Recognition of PilM by a nanobody

The target, the type IV pilus biogenesis protein PilM from Enterobacteriaceae: MQNQLPQQARQTLAYVSALNDWRYDHPLQNGTITASQLGIPFSGHLKNQVVSNRLWVWQPAKPGLFNALLAESGHSALTGQVRGRRLFDATNTDMQVTVPDAVPDGSLVCLN

The starting binder, a 117-residue nanobody: QVQLQESGGGLVQPGGSLRLSCAASGFTSSILIYRWYRQAPGEEREFVAFIIEVLGATNYADSVKGRFTISRDNGKNTLYLQMNSLKPEDTAVYFCVAVEVIGRRSWGQGTQVTVSS

In silico complex, binder last:
Amino acid sequence: MQNQLPQQARQTLAYVSALNDWRYDHPLQNGTITASQLGIPFSGHLKNQVVSNRLWVWQPAKPGLFNALLAESGHSALTGQVRGRRLFDATNTDMQVTVPDAVPDGSLVCLN
Amino acid sequence: QVQLQESGGGLVQPGGSLRLSCAASGFTSSILIYRWYRQAPGEEREFVAFIIEVLGATNYADSVKGRFTISRDNGKNTLYLQMNSLKPEDTAVYFCVAVEVIGRRSWGQGTQVTVSS
């Protein structure tokens, strides 16, 4: 059950897509978009915040999930892991972005 | 190349029903989100419904809740929109949209629905 990394990755990517679809119809909204607003039954461990018109999506990291996200998105997703309030990509390169205060250290993050 | 082909539109009287279909082909990755949008002449495109199977989610615009049902036939790679209790306000071109796991968004050409006595 916990070892369904491709499915968790697909769920993460679908959550990001639903958020962007909702934002297309509700431009300029900052803050957290709720599962009720998205019309989904539950978002589980996935969190979001829109800050300065940029969408941040995060979840707790777990072994293999980062690579599953890259594989499932065809390496098209902008994804990093938080260390010291900064994002680091899969090669441990600083992505030169600072995450919002709400994002815990160690989180796996998707940007839009 | 990726293709979405809508069908099932037409002329129907108020209170009637139509079922729209959208056949998807040529996709090289999994489709995560299917959506229906509609657009009446001179108006902006309006969200109608979506289905996101991996999240167990369906959702509808308030104007169509209880009357329209979005569904999929996984074996035929086909999206449906069952439209019941149609009103003149539902008159529009209806588009299906697919969003792939790789992020590619694809639009169909649209099918006309006209609700008129």

The site centred on the PilM helix running from R10 to Y24. Binder L32, V54 and L55 gathered around target R10 to A14, binder I33 rested on S17, and binder R35 and R105 formed salt bridges with D21. On the flanks, the binder's CDR2 loop reached target G39 and I40, while CDR3 met target E72 and S76. Numbering is sequential along each chain rather than by an antibody scheme.

All structures and binding effects described here were predicted by computer, and none was measured at the bench. Each round made two swaps in the best design so far, called the reference.

Round 1 introduced R35->P and L55->V, and the predicted effect was strongly negative. Binder R35 had paired with target D21, and L55 had leaned on target Q11 and A14. The variant could not be placed reliably on PilM, so its new contacts were unknown. Proline removed a charge and may have distorted the backbone, while valine shortened a nonpolar side chain.

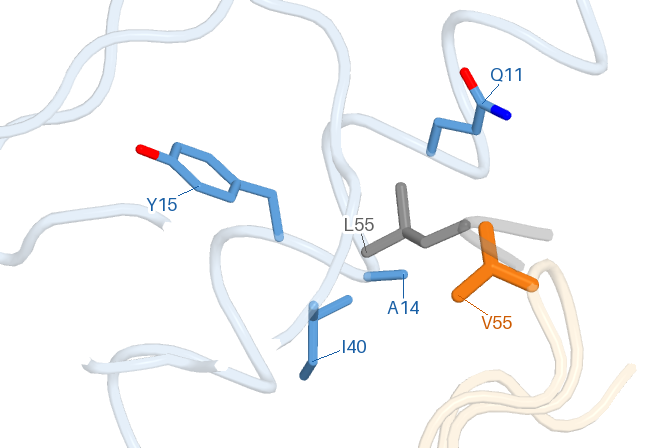
L55->V near target Q11, A14, Y15 and I40, with the old side chain gray, the new one orange and target residues blue. Dashes in these pictures mark polar contacts in a single prediction; a bond that most other predictions lack is treated as absent in the text.

In round 2, L32->Q with L55->P was predicted to be harmful. The two leucines had covered target R10, Q11, L13 and A14, and no dependable binding geometry emerged without them. A polar amide and a short, rigid proline plausibly covered this part of the helix less well.

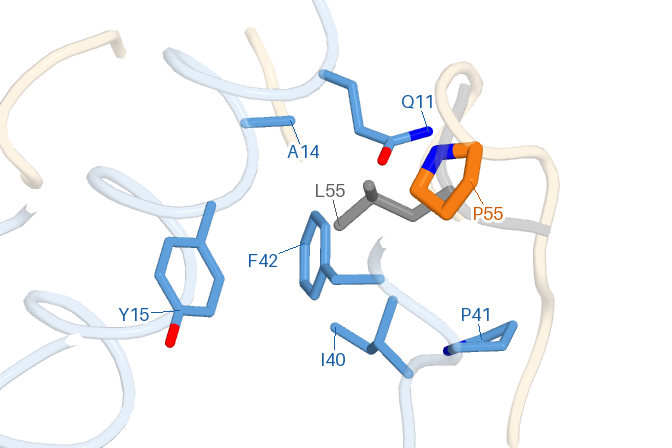
L55->P beside target Q11, A14, Y15 and I40 to F42.

Round 3 paired G56->I with I102->K, to a strongly negative predicted effect. Binder G56 had only grazed target P41, and I102 had made a backbone hydrogen bond to target S76. Those contacts did not explain so large a loss, and the new ones were uncertain.

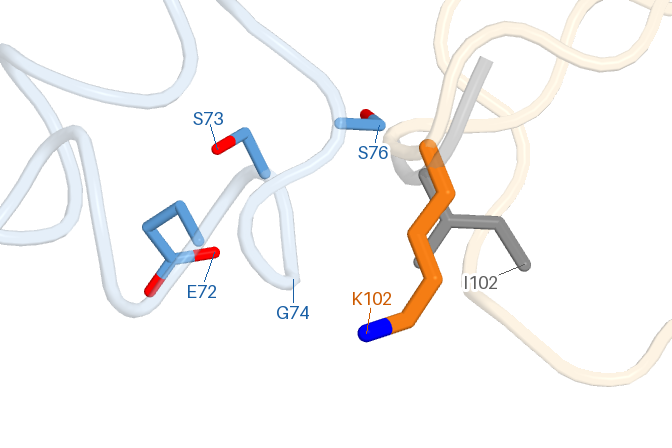
I102->K near target E72, S73, G74 and S76.

The swaps L32->F and A57->D, in round 4, were predicted to be very harmful. Binder L32 had lain against target R10, L13 and A14, and A57 against target I40. No clear complex resulted, but pressing a carboxylate against isoleucine would be expected to cost hydration with no compensating charge.

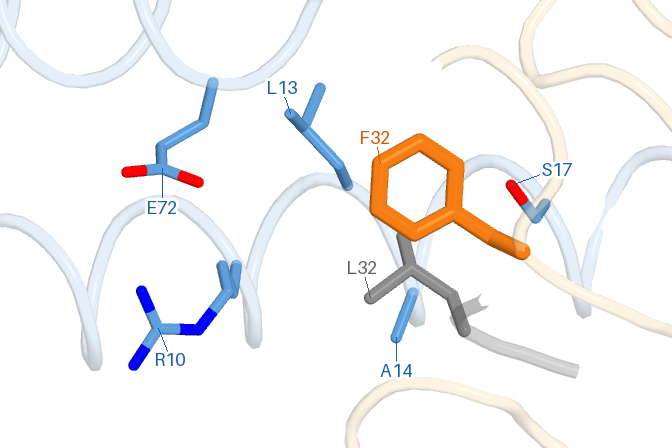
L32->F among target R10, L13, A14, S17 and E72.

Round 5 brought L32->M and I33->Q, and the predicted effect was positive. Methionine kept the contacts with target L13 and A14, though not R10. Where isoleucine had simply rested on target S17, glutamine formed hydrogen bonds to both S17 and D21. The pair seemed to match the helix's change from nonpolar to polar surface, and this design became the reference.

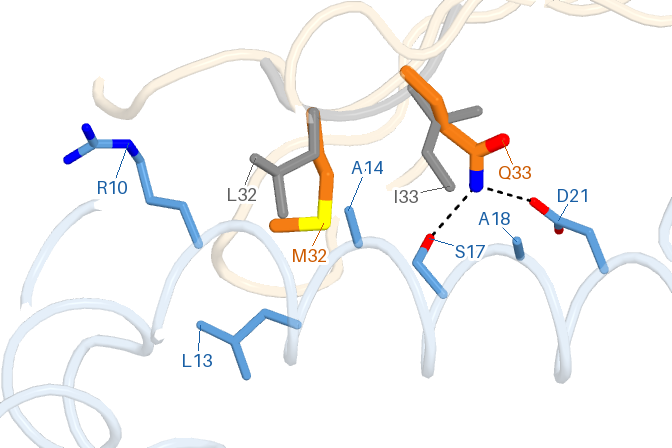
L32->M and I33->Q along target L13, A14, S17 and D21.

For V54->H with N59->Y, in round 6, the predicted effect was strongly negative. Binder V54 had fitted against target R10 and Q11, with a backbone hydrogen bond to Q11, and N59 had touched target G39. The variant's placement was uncertain, perhaps because the rings needed more room than these edges offered.

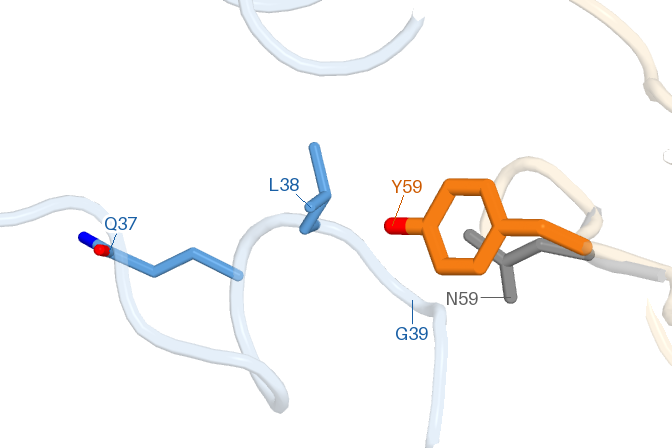
N59->Y overlaid on the reference pose, near target Q37, L38 and G39.

Round 7 tried M32->Y and Q33->E, a combination predicted to be very harmful. Binder M32 had covered target L13 and A14, Q33 had bonded to target S17 and D21, and no trustworthy arrangement replaced them. Charged glutamate cannot donate hydrogen bonds as glutamine does, and it may have repelled D21.

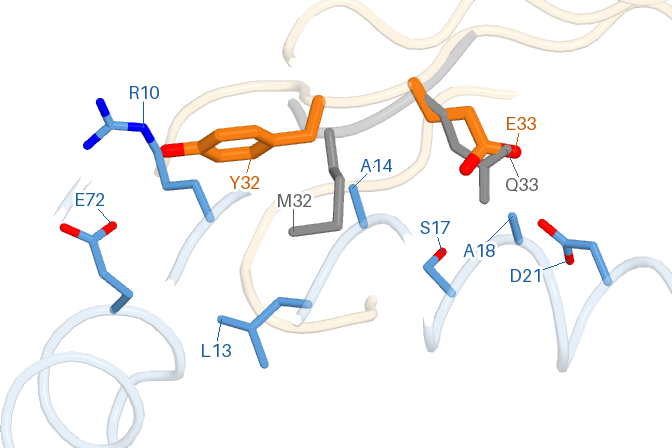
M32->Y and Q33->E overlaid on the reference pose, facing target L13, A14, S17 and D21.

In round 8, R35->G and I52->R had a strongly negative predicted effect. Glycine removed a salt bridge to target D21, while arginine replaced a residue lightly touching target A14, A18 and I40. The new contacts were unresolved, but that nonpolar patch probably offered little to a long, charged side chain.

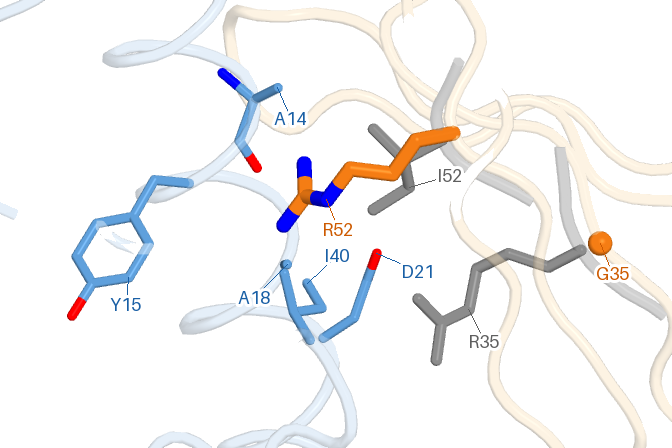
I52->R and R35->G overlaid on the reference pose, near target A14, A18, D21 and I40.

Round 9, with F50->L and A57->L, was predicted to be very harmful. Both original residues had pressed against target I40, and the variant found no convincing fit. Since both replacements were nonpolar, shape may have mattered more than hydrophobicity.

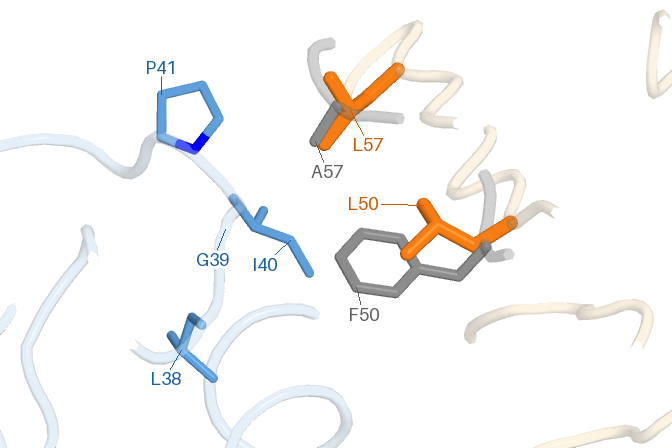
F50->L and A57->L beside target L38 to P41.

V101->I and R105->D followed in round 10, with a strongly negative predicted effect. In the reference, binder V101 touched target L13 and R105 paired with target D21. Although the variant had no reliable placement, charge reversal offered a likely explanation, since it would turn attraction to D21 into repulsion.

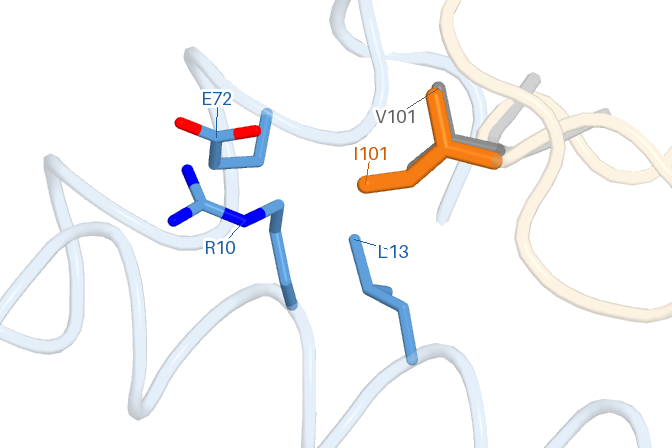
V101->I overlaid on the reference pose, near target R10, L13 and E72.

Round 11 combined L55->Y and T58->P and was predicted to be very harmful. Binder L55 had nestled among target Q11, A14, I40 and F42, whereas T58 only brushed target G39. The resulting complex was ill defined. Tyrosine may have overfilled the niche, or proline may have bent CDR2.

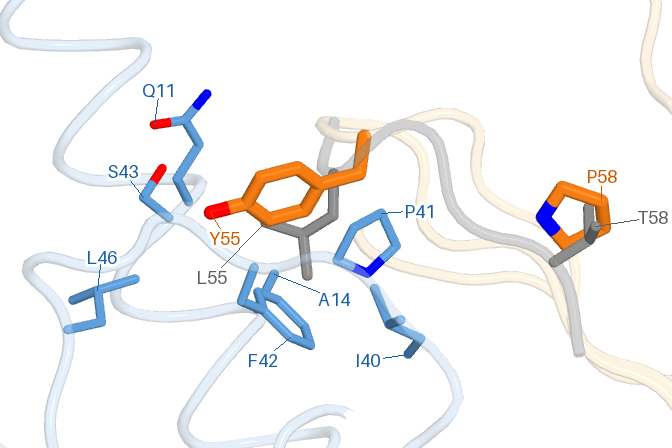
L55->Y and T58->P near target Q11, A14 and I40 to S43.

In round 12, M32->Y with F50->R was predicted to be helpful, and it gave the new reference. Tyrosine kept methionine's contacts with target L13 and A14, added R10 and E72, and hydrogen bonded to E72. Arginine traded phenylalanine's contact with target I40 for a hydrogen bond to the backbone of target L38.

The surroundings shifted too. Binder N59 bonded to the backbone of target G39, the backbone of binder E100 bonded to target S17, and binder V99 met target D21. Binder Q33 lost its hydrogen bonds, and R35 kept its salt bridge but lost its close packing. Tyrosine had also appeared in round 7, so its value apparently depended on the accompanying swap.

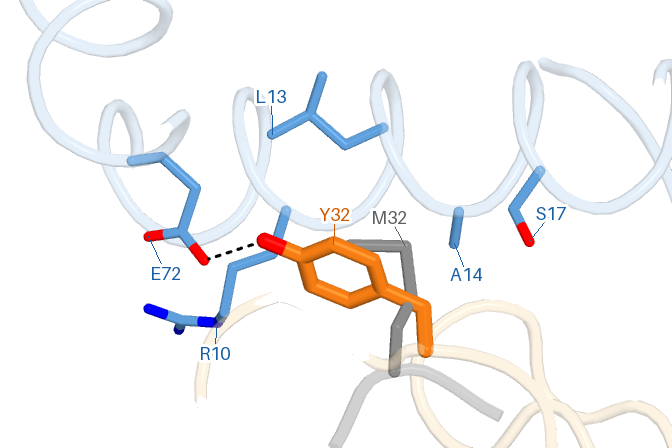
M32->Y among target R10, L13, A14, S17 and E72.

Round 13 made L55->I and V101->Q, and the predicted effect was strongly negative. Binder L55 had contacted target Q11, A14 and I40. Binder V101 had lain against target V16 and H75, with a backbone hydrogen bond to N20. With the new geometry uncertain, either isoleucine's different branching or glutamine's polarity could have been responsible.

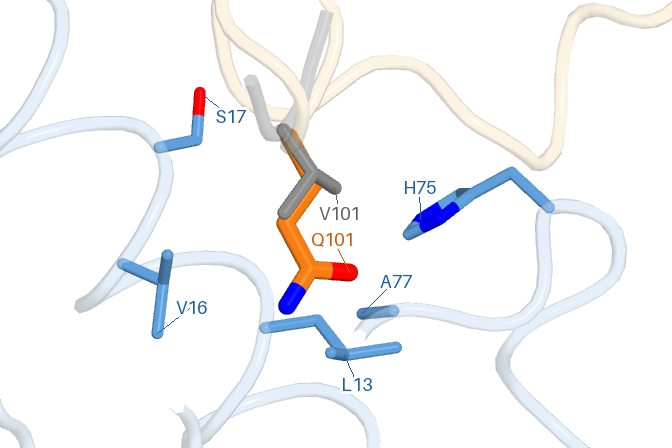
V101->Q overlaid on the reference pose, near target L13, V16, S17 and H75.

The swaps of round 14, I52->G and V101->A, were predicted to be very harmful. They trimmed side chains that had skimmed target A14, A18 and I40 and rested on target V16 and H75. No credible complex formed in the model, possibly because of gaps at the interface or a looser CDR2.

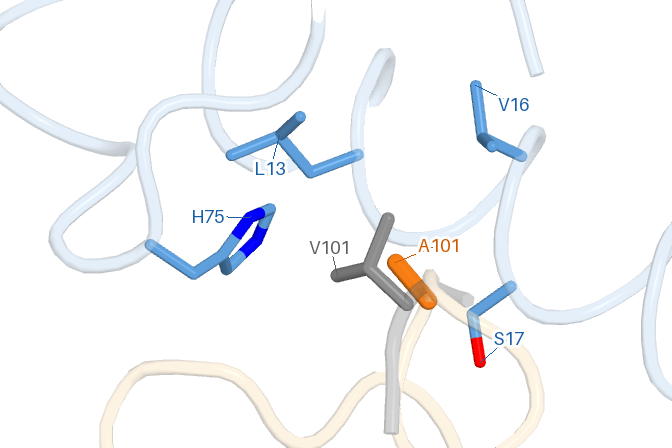
V101->A overlaid on the reference pose, near target L13, V16, S17 and H75.

Round 15 introduced Q33->V and R35->L, with a positive predicted effect. Binder Q33 had by then only skimmed the helix, whereas valine settled against target S17 and D21. Leucine gave up the salt bridge to D21 and lay against it instead. Binder R50 now formed its own bridge to D21 alongside R105, which probably made R35 dispensable. Binder Y32 lost contact with target E72 and binder V54 lost its hydrogen bond to target Q11, but both swaps passed into the reference.

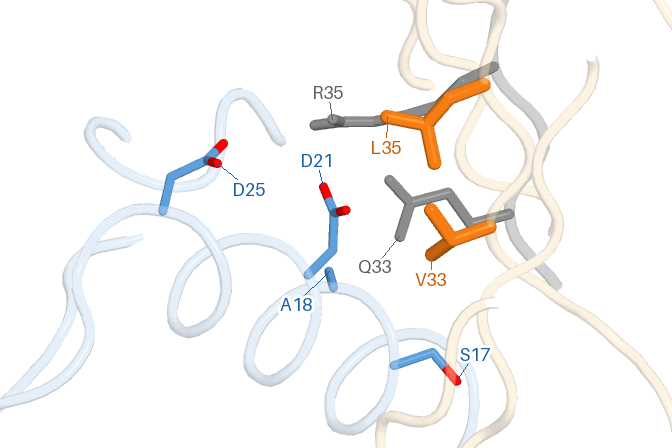
Q33->V and R35->L facing target S17, A18, D21 and D25.

In round 16, A57->W with N59->T was predicted to be harmful. Tryptophan kept alanine's contact with target I40, reached P41 and hydrogen bonded to the G39 backbone, and binder I52 also closed on I40. Threonine lost asparagine's faint touch on that loop. Meanwhile binder R50 lost its bond to target L38, and binder L55 left target A14 and I40. The large ring may have won its contacts at its neighbours' expense.

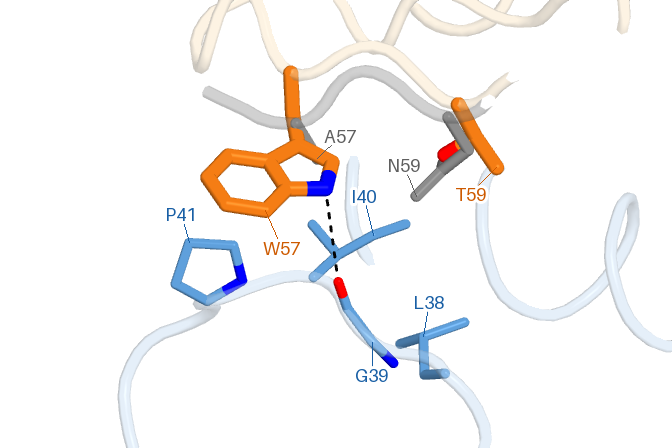
A57->W and N59->T beside target L38 to P41.

For Y32->K and R105->F, in round 17, the predicted effect was strongly negative. Binder Y32 had covered target R10, L13 and A14, while R105 had paired with target D21 and lain against Y24. The variant could not be positioned with confidence. Lysine may have been repelled by R10, and phenylalanine could not supply the salt bridge.

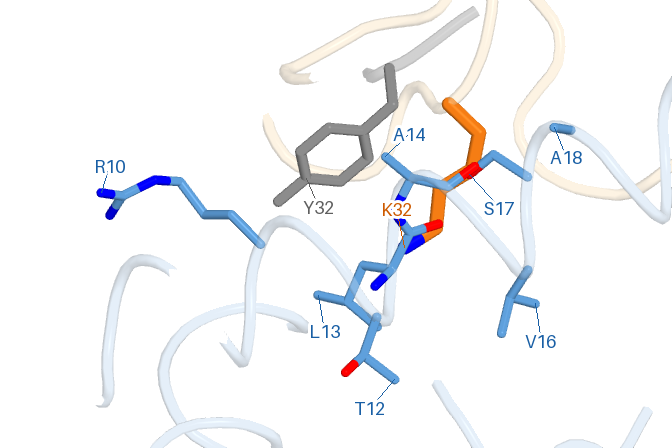
Y32->K overlaid on the reference pose, near target R10, L13, A14 and S17.

Round 18 joined I102->L to R105->T and was predicted to be very harmful. Binder I102 had bonded through its backbone to target N112, as leucine could in principle also do. The new contacts were undetermined, but losing arginine's hold on target D21 and Y24 seemed the likelier cause.

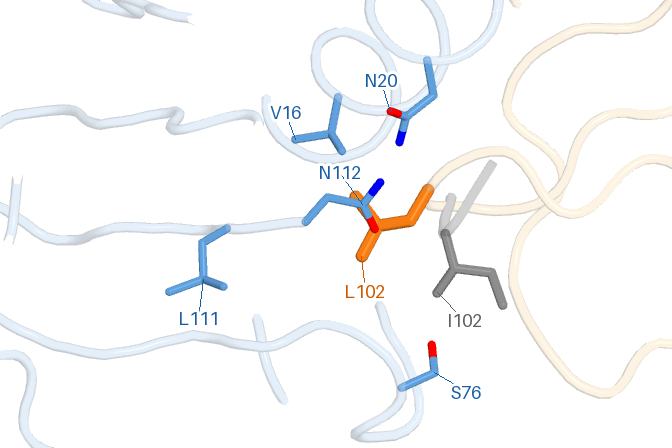
I102->L overlaid on the reference pose, near target V16, N20, S76 and N112.

The best design was that of round 15. It carried L32->Y, I33->V, R35->L and F50->R relative to the start, and their combined predicted effect was strongly positive, with a confidently modelled interface.

Its sequence: QVQLQESGGGLVQPGGSLRLSCAASGFTSSIYVYLWYRQAPGEEREFVARIIEVLGATNYADSVKGRFTISRDNGKNTLYLQMNSLKPEDTAVYFCVAVEVIGRRSWGQGTQVTVSS

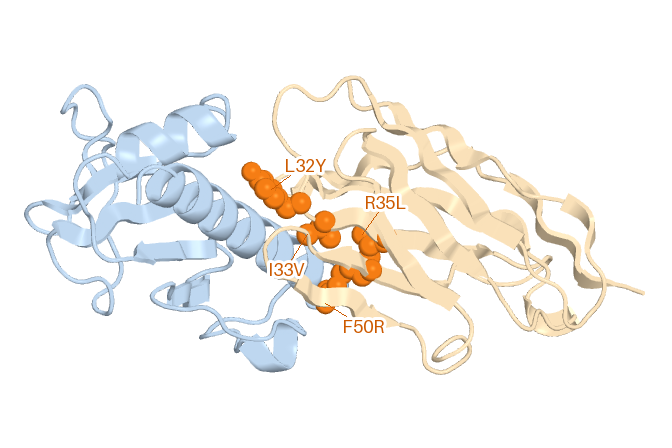
The final complex, with PilM pale blue, the nanobody pale orange and side chains that differ from the start as orange spheres.

The predictions favoured a binder that surrounded target D21, with arginines at binder positions 50 and 105 supplying charge and V33, L35 and V99 supplying nonpolar packing. Along the rest of the helix they favoured a broad, uncharged tyrosine at binder position 32 over target R10, L13 and A14, and aliphatic residues at binder positions 52, 54, 55 and 101. Binder L55 and a small A57 covered target I40, while the CDR3 backbone bonded to target N20 and N112.

Because swaps always came in pairs, the lessons for single positions remained inferences. The predictions disfavoured designs that put acidic side chains near target D21 or I40, removed binder R105, introduced prolines, or added bulky rings between binder positions 54 and 59. Giving up binder R35 was favoured only in a design where another arginine took over its salt bridge.